# Editing a nanobody against universal stress protein G

How can a binder cover a surface that is charged, greasy and rich in backbone hydrogen-bonding groups all at once? This site on universal stress protein G, from Planctomycetia, poses that problem: a helix mixing acidic, basic and nonpolar side chains lies beside a loop and a strand.

Target sequence: MKNWFMNKKVLVPVDFSEESMKAVDDAIEMADTNELVHVVHVAPDLDVTTPGVVWESISEDVQREHVLKTFAKTFASPKYDGVSYHVAFGDAGRGIVKHAEQIDADVIVMPSHGRAGFRRLLLGSVAERVLRLAHLPVLVLRH

Starting nanobody: QVQLQESGGGLVQPGGSLRLSCAASGTTVGTSYLGWYRQAPGKERELVASIVYEDDIKYAESVEGRFTISRDNVKNTLYLQMNSLKPEDTAMYYCRDKTSGSWGQGTQVTVSS

The predicted pose of the binder on its target:
């Protein structure tokens, strides 16, 4: 019969922690096809007011290159074929929600904690912020 | 909007060669995460080759040593050089921008005697 994830576009935020990597694997199992799975990493915003806009663009380009190469290495297995990868900049919670809206995601699938998570808390700060800001379903995974 | 246009497909005999081109607009080939995919009749679409910037290249095991992905940043075009073609390479070949999720329309490659 049908499952809830049939034809659903899934956004998975990644900070390259074990928990976020498991979230990607779970999303692949849930989605109809990997082409519906979108991975995003939100890198820190380097937008400090500087004399030259060119310097800001160069810095973002270097970060984007690094993150894209990390994606290519991290998700090299054929089981990830079809997944899309995006790099955003700024606040992680806002960046995740903004990207979800940009791609018309149907659901955000994410771990409860990231790299710097306080394991004794129920939710990390990014997950809490996404839940407060998002206007679409959010599936928070507890591993 | 990212637009991708493939060309260079055709009919070729086993052992032959073809070079596919993917002209891009709305994205910069030299700084993107790009790939060639193929889909044979009745099969799932599979990754053939991918490239990130200049030196992070990956090939499917079935084509390694025979296919070469490259790009021309001036023409903003991605290439796939296909040598030693086999009947099992027969498929529709697609260019994809993996950072936008955009696909080209595809170009047919048919390898038969």
């Amino acid at each position: 019969m049908k499952n809830w994830f049939m034809n659903k576009k899934v956004l998975v935020p990644v900070d390259f922690s074990e928990e976020s990597m498991k979230a990607v694997d779970d999303a692949i199992e849930m989605a109809d096809t990997n082409e519906l799975v979108h991975v995003v990493h939100v890198a820190p915003d380097l937008d400090v007011t500087t004399p030259g806009v060119v310097w800001e663009s160069i810095s973002e380009d270097v970060q984007r290159e690094h993150v894209l190469k990390t994606f290519a290495k991290t998700f090299a297995s054929p089981k990830y074929d079809g997944v899309s990868y995006h790099v955003a900049f700024g606040d992680a919670g806002r960046g995740i929600v903004k990207h979800a809206e940009q791609i018309d995601a149907d659901v955000i699938v994410m771990p409860s904690h990231g790299r710097a998570g306080f394991r004794r808390l129920l939710l990390g700060s990014v997950a809490e912020r996404v839940l407060r800001l998002a206007h679409l379903p959010v599936l928070v995974l507890r591993h | 909007q990212v637009q991708l246009q493939e060309s260079g497909g055709g009919l070729v005999q086993p052992g032959g060669s073809l070079r596919l081109s993917c002209a891009a607009s709305g994205t910069t080939v030299g700084t993107s995460y790009l790939g060639w995919y193929r889909q044979a009749p009745g099969k799932e679409r599979e990754l053939v080759a991918s490239i990130v910037y200049e030196d992070d290249i990956k090939y499917a095991e079935s084509v390694e040593g025979r296919f070469t992905i490259s790009r021309d940043n001036v023409k903003n075009t991605l290439y796939l050089q296909m040598n030693s073609l086999k009947p099992e390479d027969t498929a529709m070949y697609y260019c994809r921008d993996k950072t936008s999720g955009s696909w080209g329309q595809g170009t047919q490659v048919t390898v038969s005697s």

All structures and outcomes here come from computed predictions of the interface, not from measurements. Residues are numbered sequentially along each chain, without an antibody numbering scheme. Each mutant is built from and compared with the template, meaning the best design so far, and every edit is in the binder.

## Y33F

Carrying Y33F, the nanobody is predicted to bind about as well as the template. In CDR1, Y33 rests against target L68, A72 and Y85. Phenylalanine lacks the hydroxyl and loses the L68 contact but keeps the others, suggesting that the ring does most of the work. The template keeps Y33.

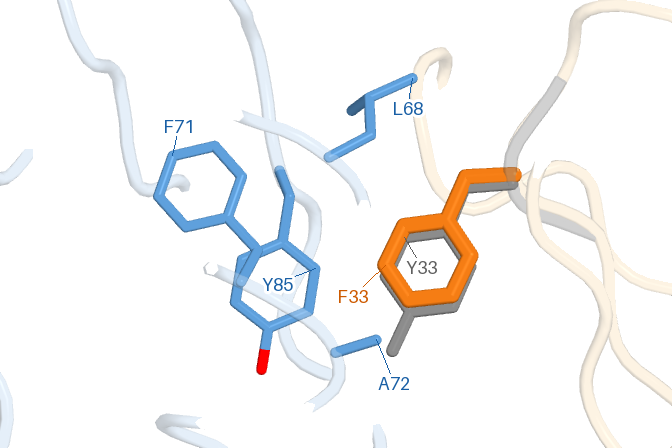
Y33F beside target L68, F71, A72 and Y85, with the old side chain gray, the new one orange and target residues blue. The close-ups each come from a single predicted structure, whose polar contacts are dashed; the text goes by what most predictions agree on, which may be fewer bonds.

## T31D, V52Y and Y53I

What T31D, V52Y and Y53I do together is sharply reduce predicted binding. In the template, T31 of CDR1 grazes target L68, while in CDR2, V52 sits against target L68 and K69, and Y53 against E65 and K69. The mutant cannot be placed reliably, so its contacts are unknown. Tyrosine at 52 may crowd the helix, but no single edit can be blamed, and all are dropped.

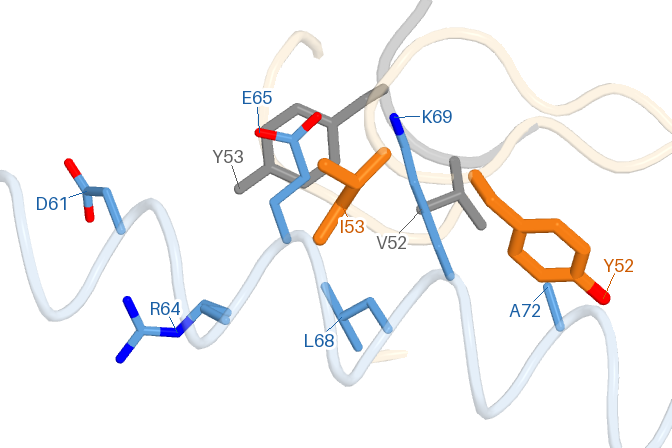
V52Y and Y53I laid onto the template's pose, near target E65, L68 and K69.

## Y33W, Y53E and T99N

Y33W, Y53E and T99N on this target: a predicted impairment. The original residues all touch the target helix, with T99 of CDR3 meeting L68. The edits enlarge one ring, replace another with a carboxylate near target E65, and remove threonine's methyl group. Crowding or charge repulsion could be responsible, but there is no dependable structure to check, and the template stands.

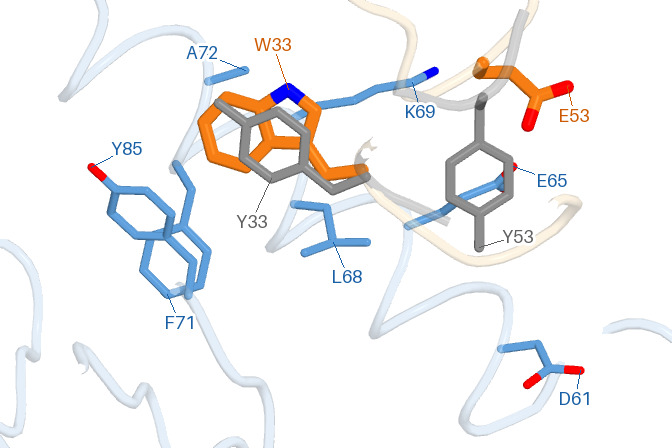
Y33W and Y53E with target E65, L68, K69, A72 and Y85.

## D56V

The binder with D56V is a stronger predicted hit than the template. In CDR2, D56 lies against target K69 and forms a salt bridge with it. Valine gives up the bridge and touches both K69 and K73. Lysine has a long hydrocarbon stem beneath its charge, so a plausible reading is that covering these stems is worth more than an exposed ion pair, especially as binder D55 still pairs with K69. D56V joins the template.

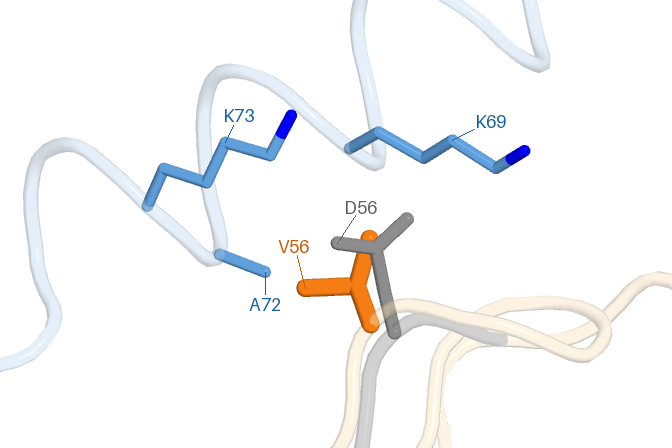
D56V with target K69, A72 and K73.

## Y33E, Y53F and D55Y

Y33E, Y53F and D55Y: a much worse binder, by prediction. In the template, Y33 contacts target A72 and Y85, Y53 contacts E65 and K69, and D55 bridges to K69. No trustworthy arrangement emerges for the mutant. Putting a charge on a nonpolar patch and removing the remaining acidic partner of K69 could both be costly, though the effects cannot be separated. None of the edits is kept.

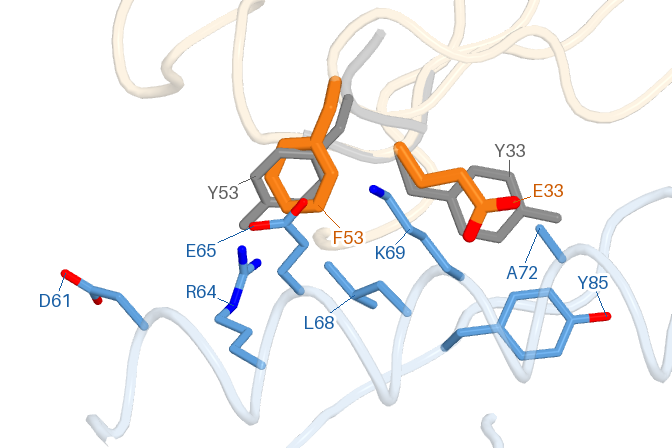
Y53F and Y33E overlaid on the template's pose, with target E65, K69, A72 and Y85.

## K98N

Looking at K98N, the predicted binding verdict is strongly favorable. This CDR3 position makes a backbone-to-backbone hydrogen bond with target Y85 both before and after the edit. The gains appear in its neighbors: binder R96 adds a hydrogen bond to the backbone of target V83, and binder T99 adds one to that of Y85. A shorter, neutral side chain may let the loop settle more closely along the strand. K98N is carried forward with D56V.

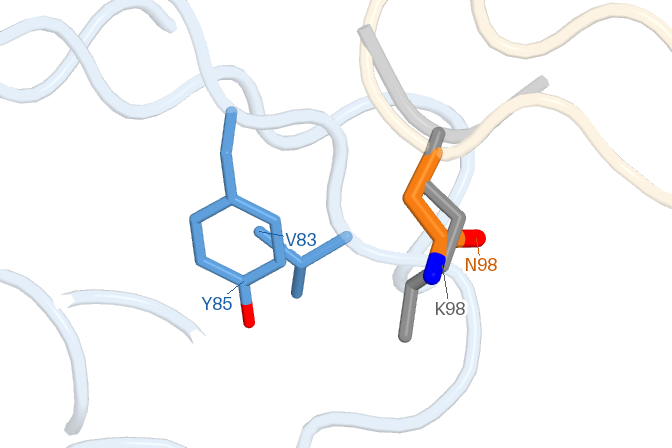
K98N with target V83 and Y85.

## Y33W, R96L and T99Y

Carrying Y33W, R96L and T99Y, the nanobody is expected to bind far more weakly than the template. The edits alter the ring facing target A72 and Y85, the arginine bonded to target G82, V83 and S84, and the threonine bonded to the Y85 backbone. The mutant's placement is uncertain. Lost hydrogen bonds and added bulk are both possible causes, and the template is unchanged.

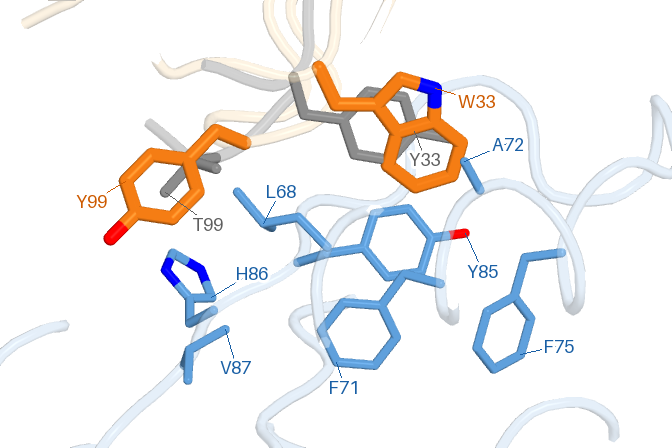
T99Y and Y33W with target L68, A72, Y85 and H86.

## R96L

What R96L does alone is greatly reduce predicted binding. In CDR3, R96 lies against target G82 and hydrogen-bonds to S84 and to the backbones of G82 and V83. Leucine has neither arginine's reach nor its side-chain donors, which probably explains why no convincing complex is found. R96 stays. This edit could account for the previous mutant's decline, though that does not show Y33W or T99Y to be harmless.

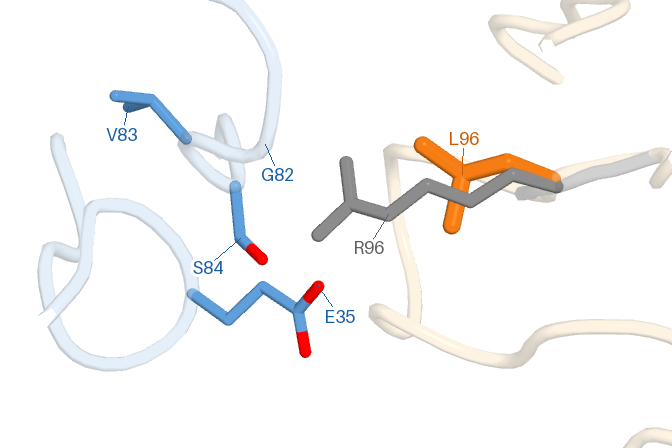
R96L superimposed on the template's pose, with target E35, G82, V83 and S84.

## N98F

N98F on this target: a large predicted impairment. N98 pairs its backbone with that of target Y85. Phenylalanine could in principle do the same, yet the mutant has no well-defined binding position. A rigid ring may hinder the loop's approach to the strand. The template retains N98.

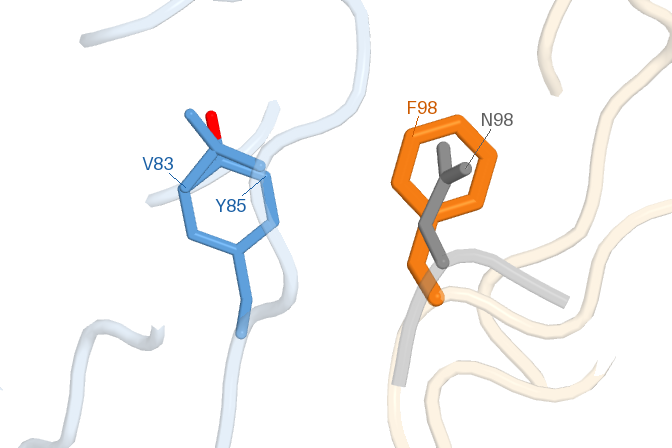
N98F with target V83 and Y85.

## Y33I

The binder with Y33I is a far weaker predicted hit than the template. Tyrosine contacts target A72 and Y85, whereas isoleucine contacts L68 and Y85. Hydrogen bonds also disappear elsewhere, between binder framework residue L47 and target D81, and between binder T99 and the Y85 backbone. Since phenylalanine is tolerated here, the position seems to need a flat ring, with hydrophobicity alone being insufficient. The edit is discarded.

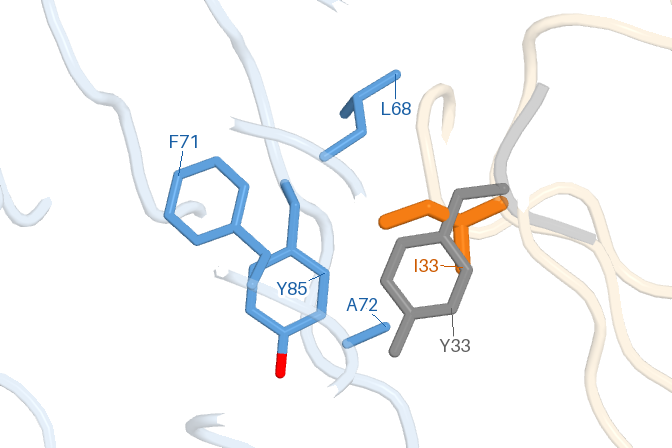
Y33I with target L68, F71, A72 and Y85.

## R96F

R96F: a much worse predicted binder. Phenylalanine offers a flat surface, as arginine's guanidinium group does, but its ring cannot replace the hydrogen bonds to target G82, V83 and S84. The mutant's contacts cannot be assigned with confidence. Together with R96L, this suggests that polar bonding is what matters at 96, and arginine remains.

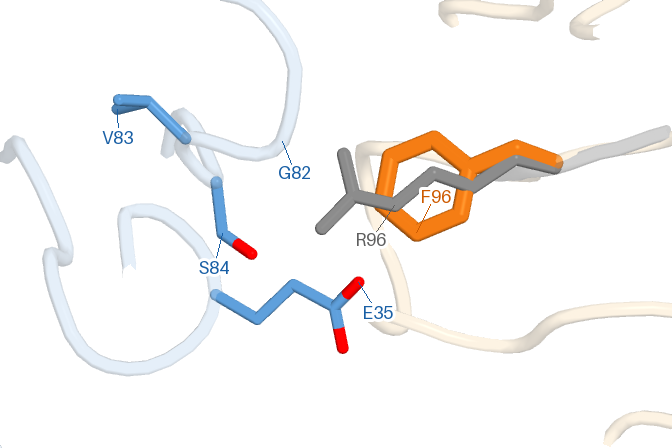
R96F laid onto the template's pose, with target E35, G82, V83 and S84.

## V52R

Looking at V52R, the computed binding verdict is strongly unfavorable. V52 nestles against target L68 and K69, while the arginine mutant yields no reliable complex. A long, positively charged side chain may be too large for this space and may also be repelled by K69. V52 is kept.

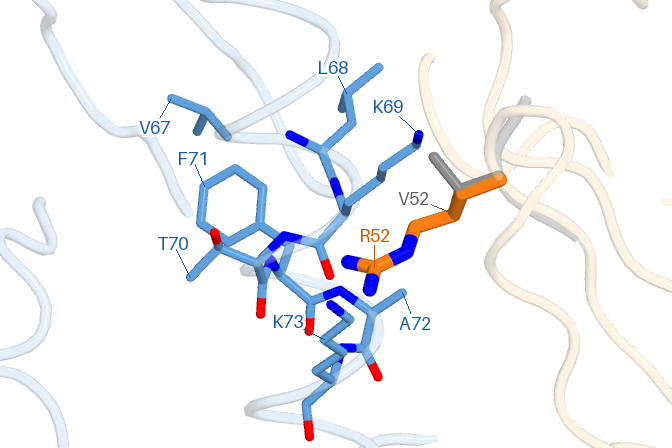
V52R overlaid on the template's pose, near target L68, K69 and A72.

## N98Y

Carrying N98Y, the nanobody is predicted to be a far weaker binder than the template. Tyrosine preserves the backbone pairing with target Y85, leans against that residue and adds a backbone hydrogen bond to S84. Elsewhere, binder Y37 gains a bond to the target G82 backbone, while binder L47 loses its bond to D81. These contacts do not readily explain so large a decline, but both aromatics tried at 98 fare poorly. Asparagine stays.

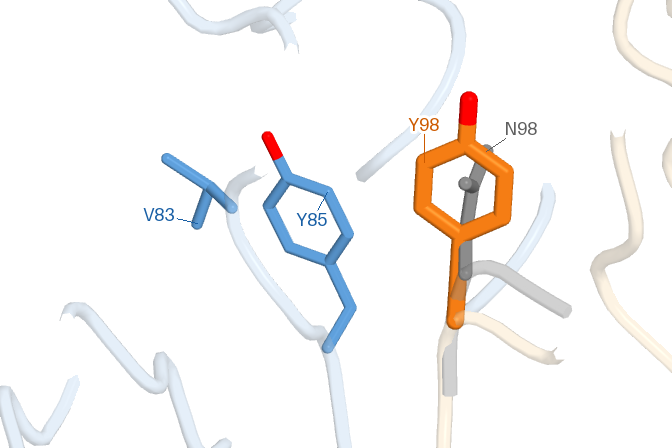
N98Y with target V83 and Y85.

## G30R, T31R and T99Q

What G30R, T31R and T99Q do together is boost predicted binding. Position 30 makes no lasting target contact as either residue. Where T31 only brushes target L68, R31 lies against D61, forms a salt bridge with it and makes a backbone hydrogen bond to R64, although this brings like charges close together.

In CDR3, T99 bonds to the target Y85 backbone. The longer Q99 instead hydrogen-bonds to R64, touches L68 and makes a backbone hydrogen bond to H86, engaging both helix and strand. Binder Y53 also gains a hydrogen bond to target D61. The wider polar network probably helps, but no edit can be credited individually. All three enter the template.

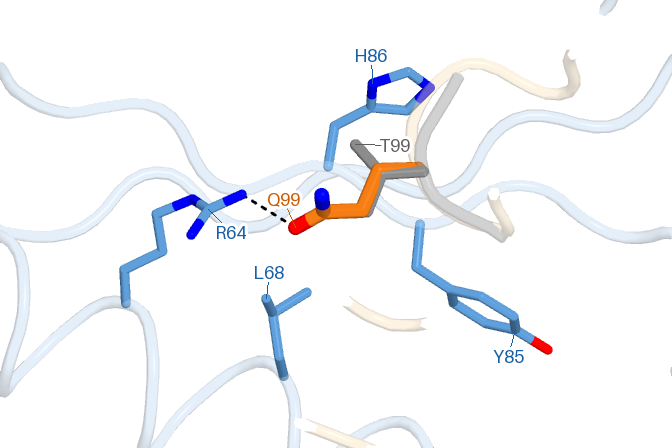
T99Q with target R64, L68, Y85 and H86.

## Y33F on the updated template

Y33F in this setting: a predicted wash. Either ring contacts target A72 and Y85, and a new contact between binder K58 and target A76 brings no clear benefit. The hydroxyl again appears dispensable, and the template keeps tyrosine.

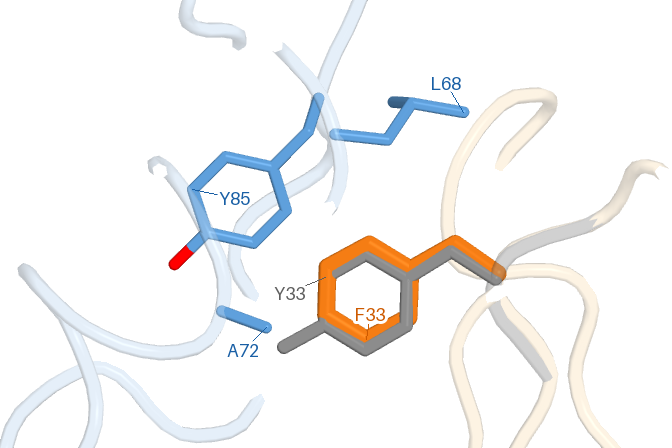
Y33F with target L68, A72 and Y85.

## Y53F, S100T and G101D

The binder with Y53F, S100T and G101D is a far weaker predicted hit than the template. Y53 hydrogen-bonds to target D61 and R64 and touches D61 and E65. Without the hydroxyl, F53 loses those bonds and lies against E65, L68 and K69. In CDR3, S100 and G101 only skim target S84; T100 has no consistent contact, and D101 meets target H38.

Binder L47 gains packing against target D81 and binder K58 a salt bridge to it, but R96 loses its bond to the target V83 backbone. The lost hydrogen bonds may outweigh the gains, though the edits are not tested separately. None is kept.

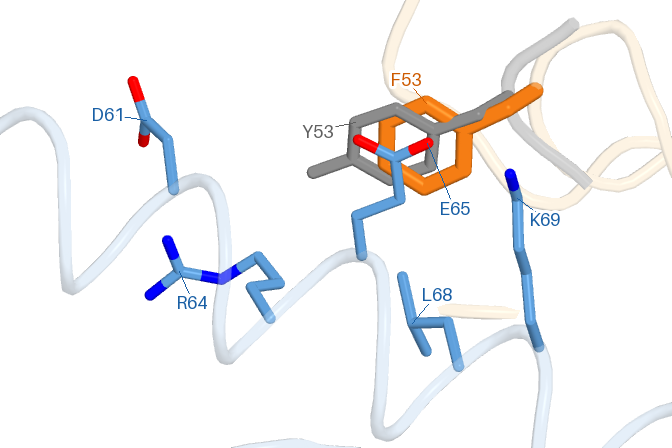
Y53F with target D61, R64, E65, L68 and K69.

## The resulting design: G30R, T31R, D56V, K98N and T99Q

The best design overall carries these five edits. It is predicted to bind far better than the starting nanobody, and its interface is modelled with confidence.

Final sequence: QVQLQESGGGLVQPGGSLRLSCAASGTTVRRSYLGWYRQAPGKERELVASIVYEDVIKYAESVEGRFTISRDNVKNTLYLQMNSLKPEDTAMYYCRDNQSGSWGQGTQVTVSS

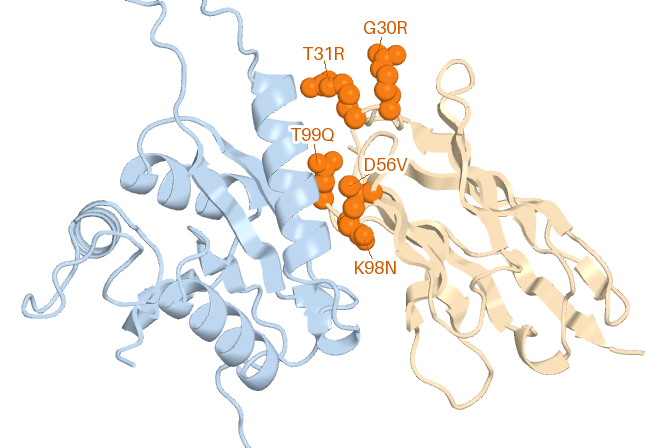
The whole final complex, with the target pale blue, the binder pale orange and side chains that differ from the start as orange spheres.

## What this target wants from a binder

Along the target's loop and strand, from G82 to H86, the predictions favor a CDR3 rich in hydrogen bonds. That means arginine at binder position 96 and a compact, neutral asparagine at 98.

Along the helix, they favor a tyrosine or phenylalanine ring at binder position 33, between target A72 and Y85, and small nonpolar valines at 52 and 56, against target L68, K69 and K73. Binder D55 supplies the salt bridge to K69. Around target D61 and R64, the favored design uses the long polar side chains of binder R31, Y53 and Q99, although the evidence for these, as for D55, comes only from combined edits.

The predictions argue against hydrophobic replacements at 96, aromatic rings at 98, isoleucine at 33 and a bulky cation at 52. They also caution against judging a design by its contacts alone: predicted binding here can rise when a salt bridge is lost and fall when new contacts appear.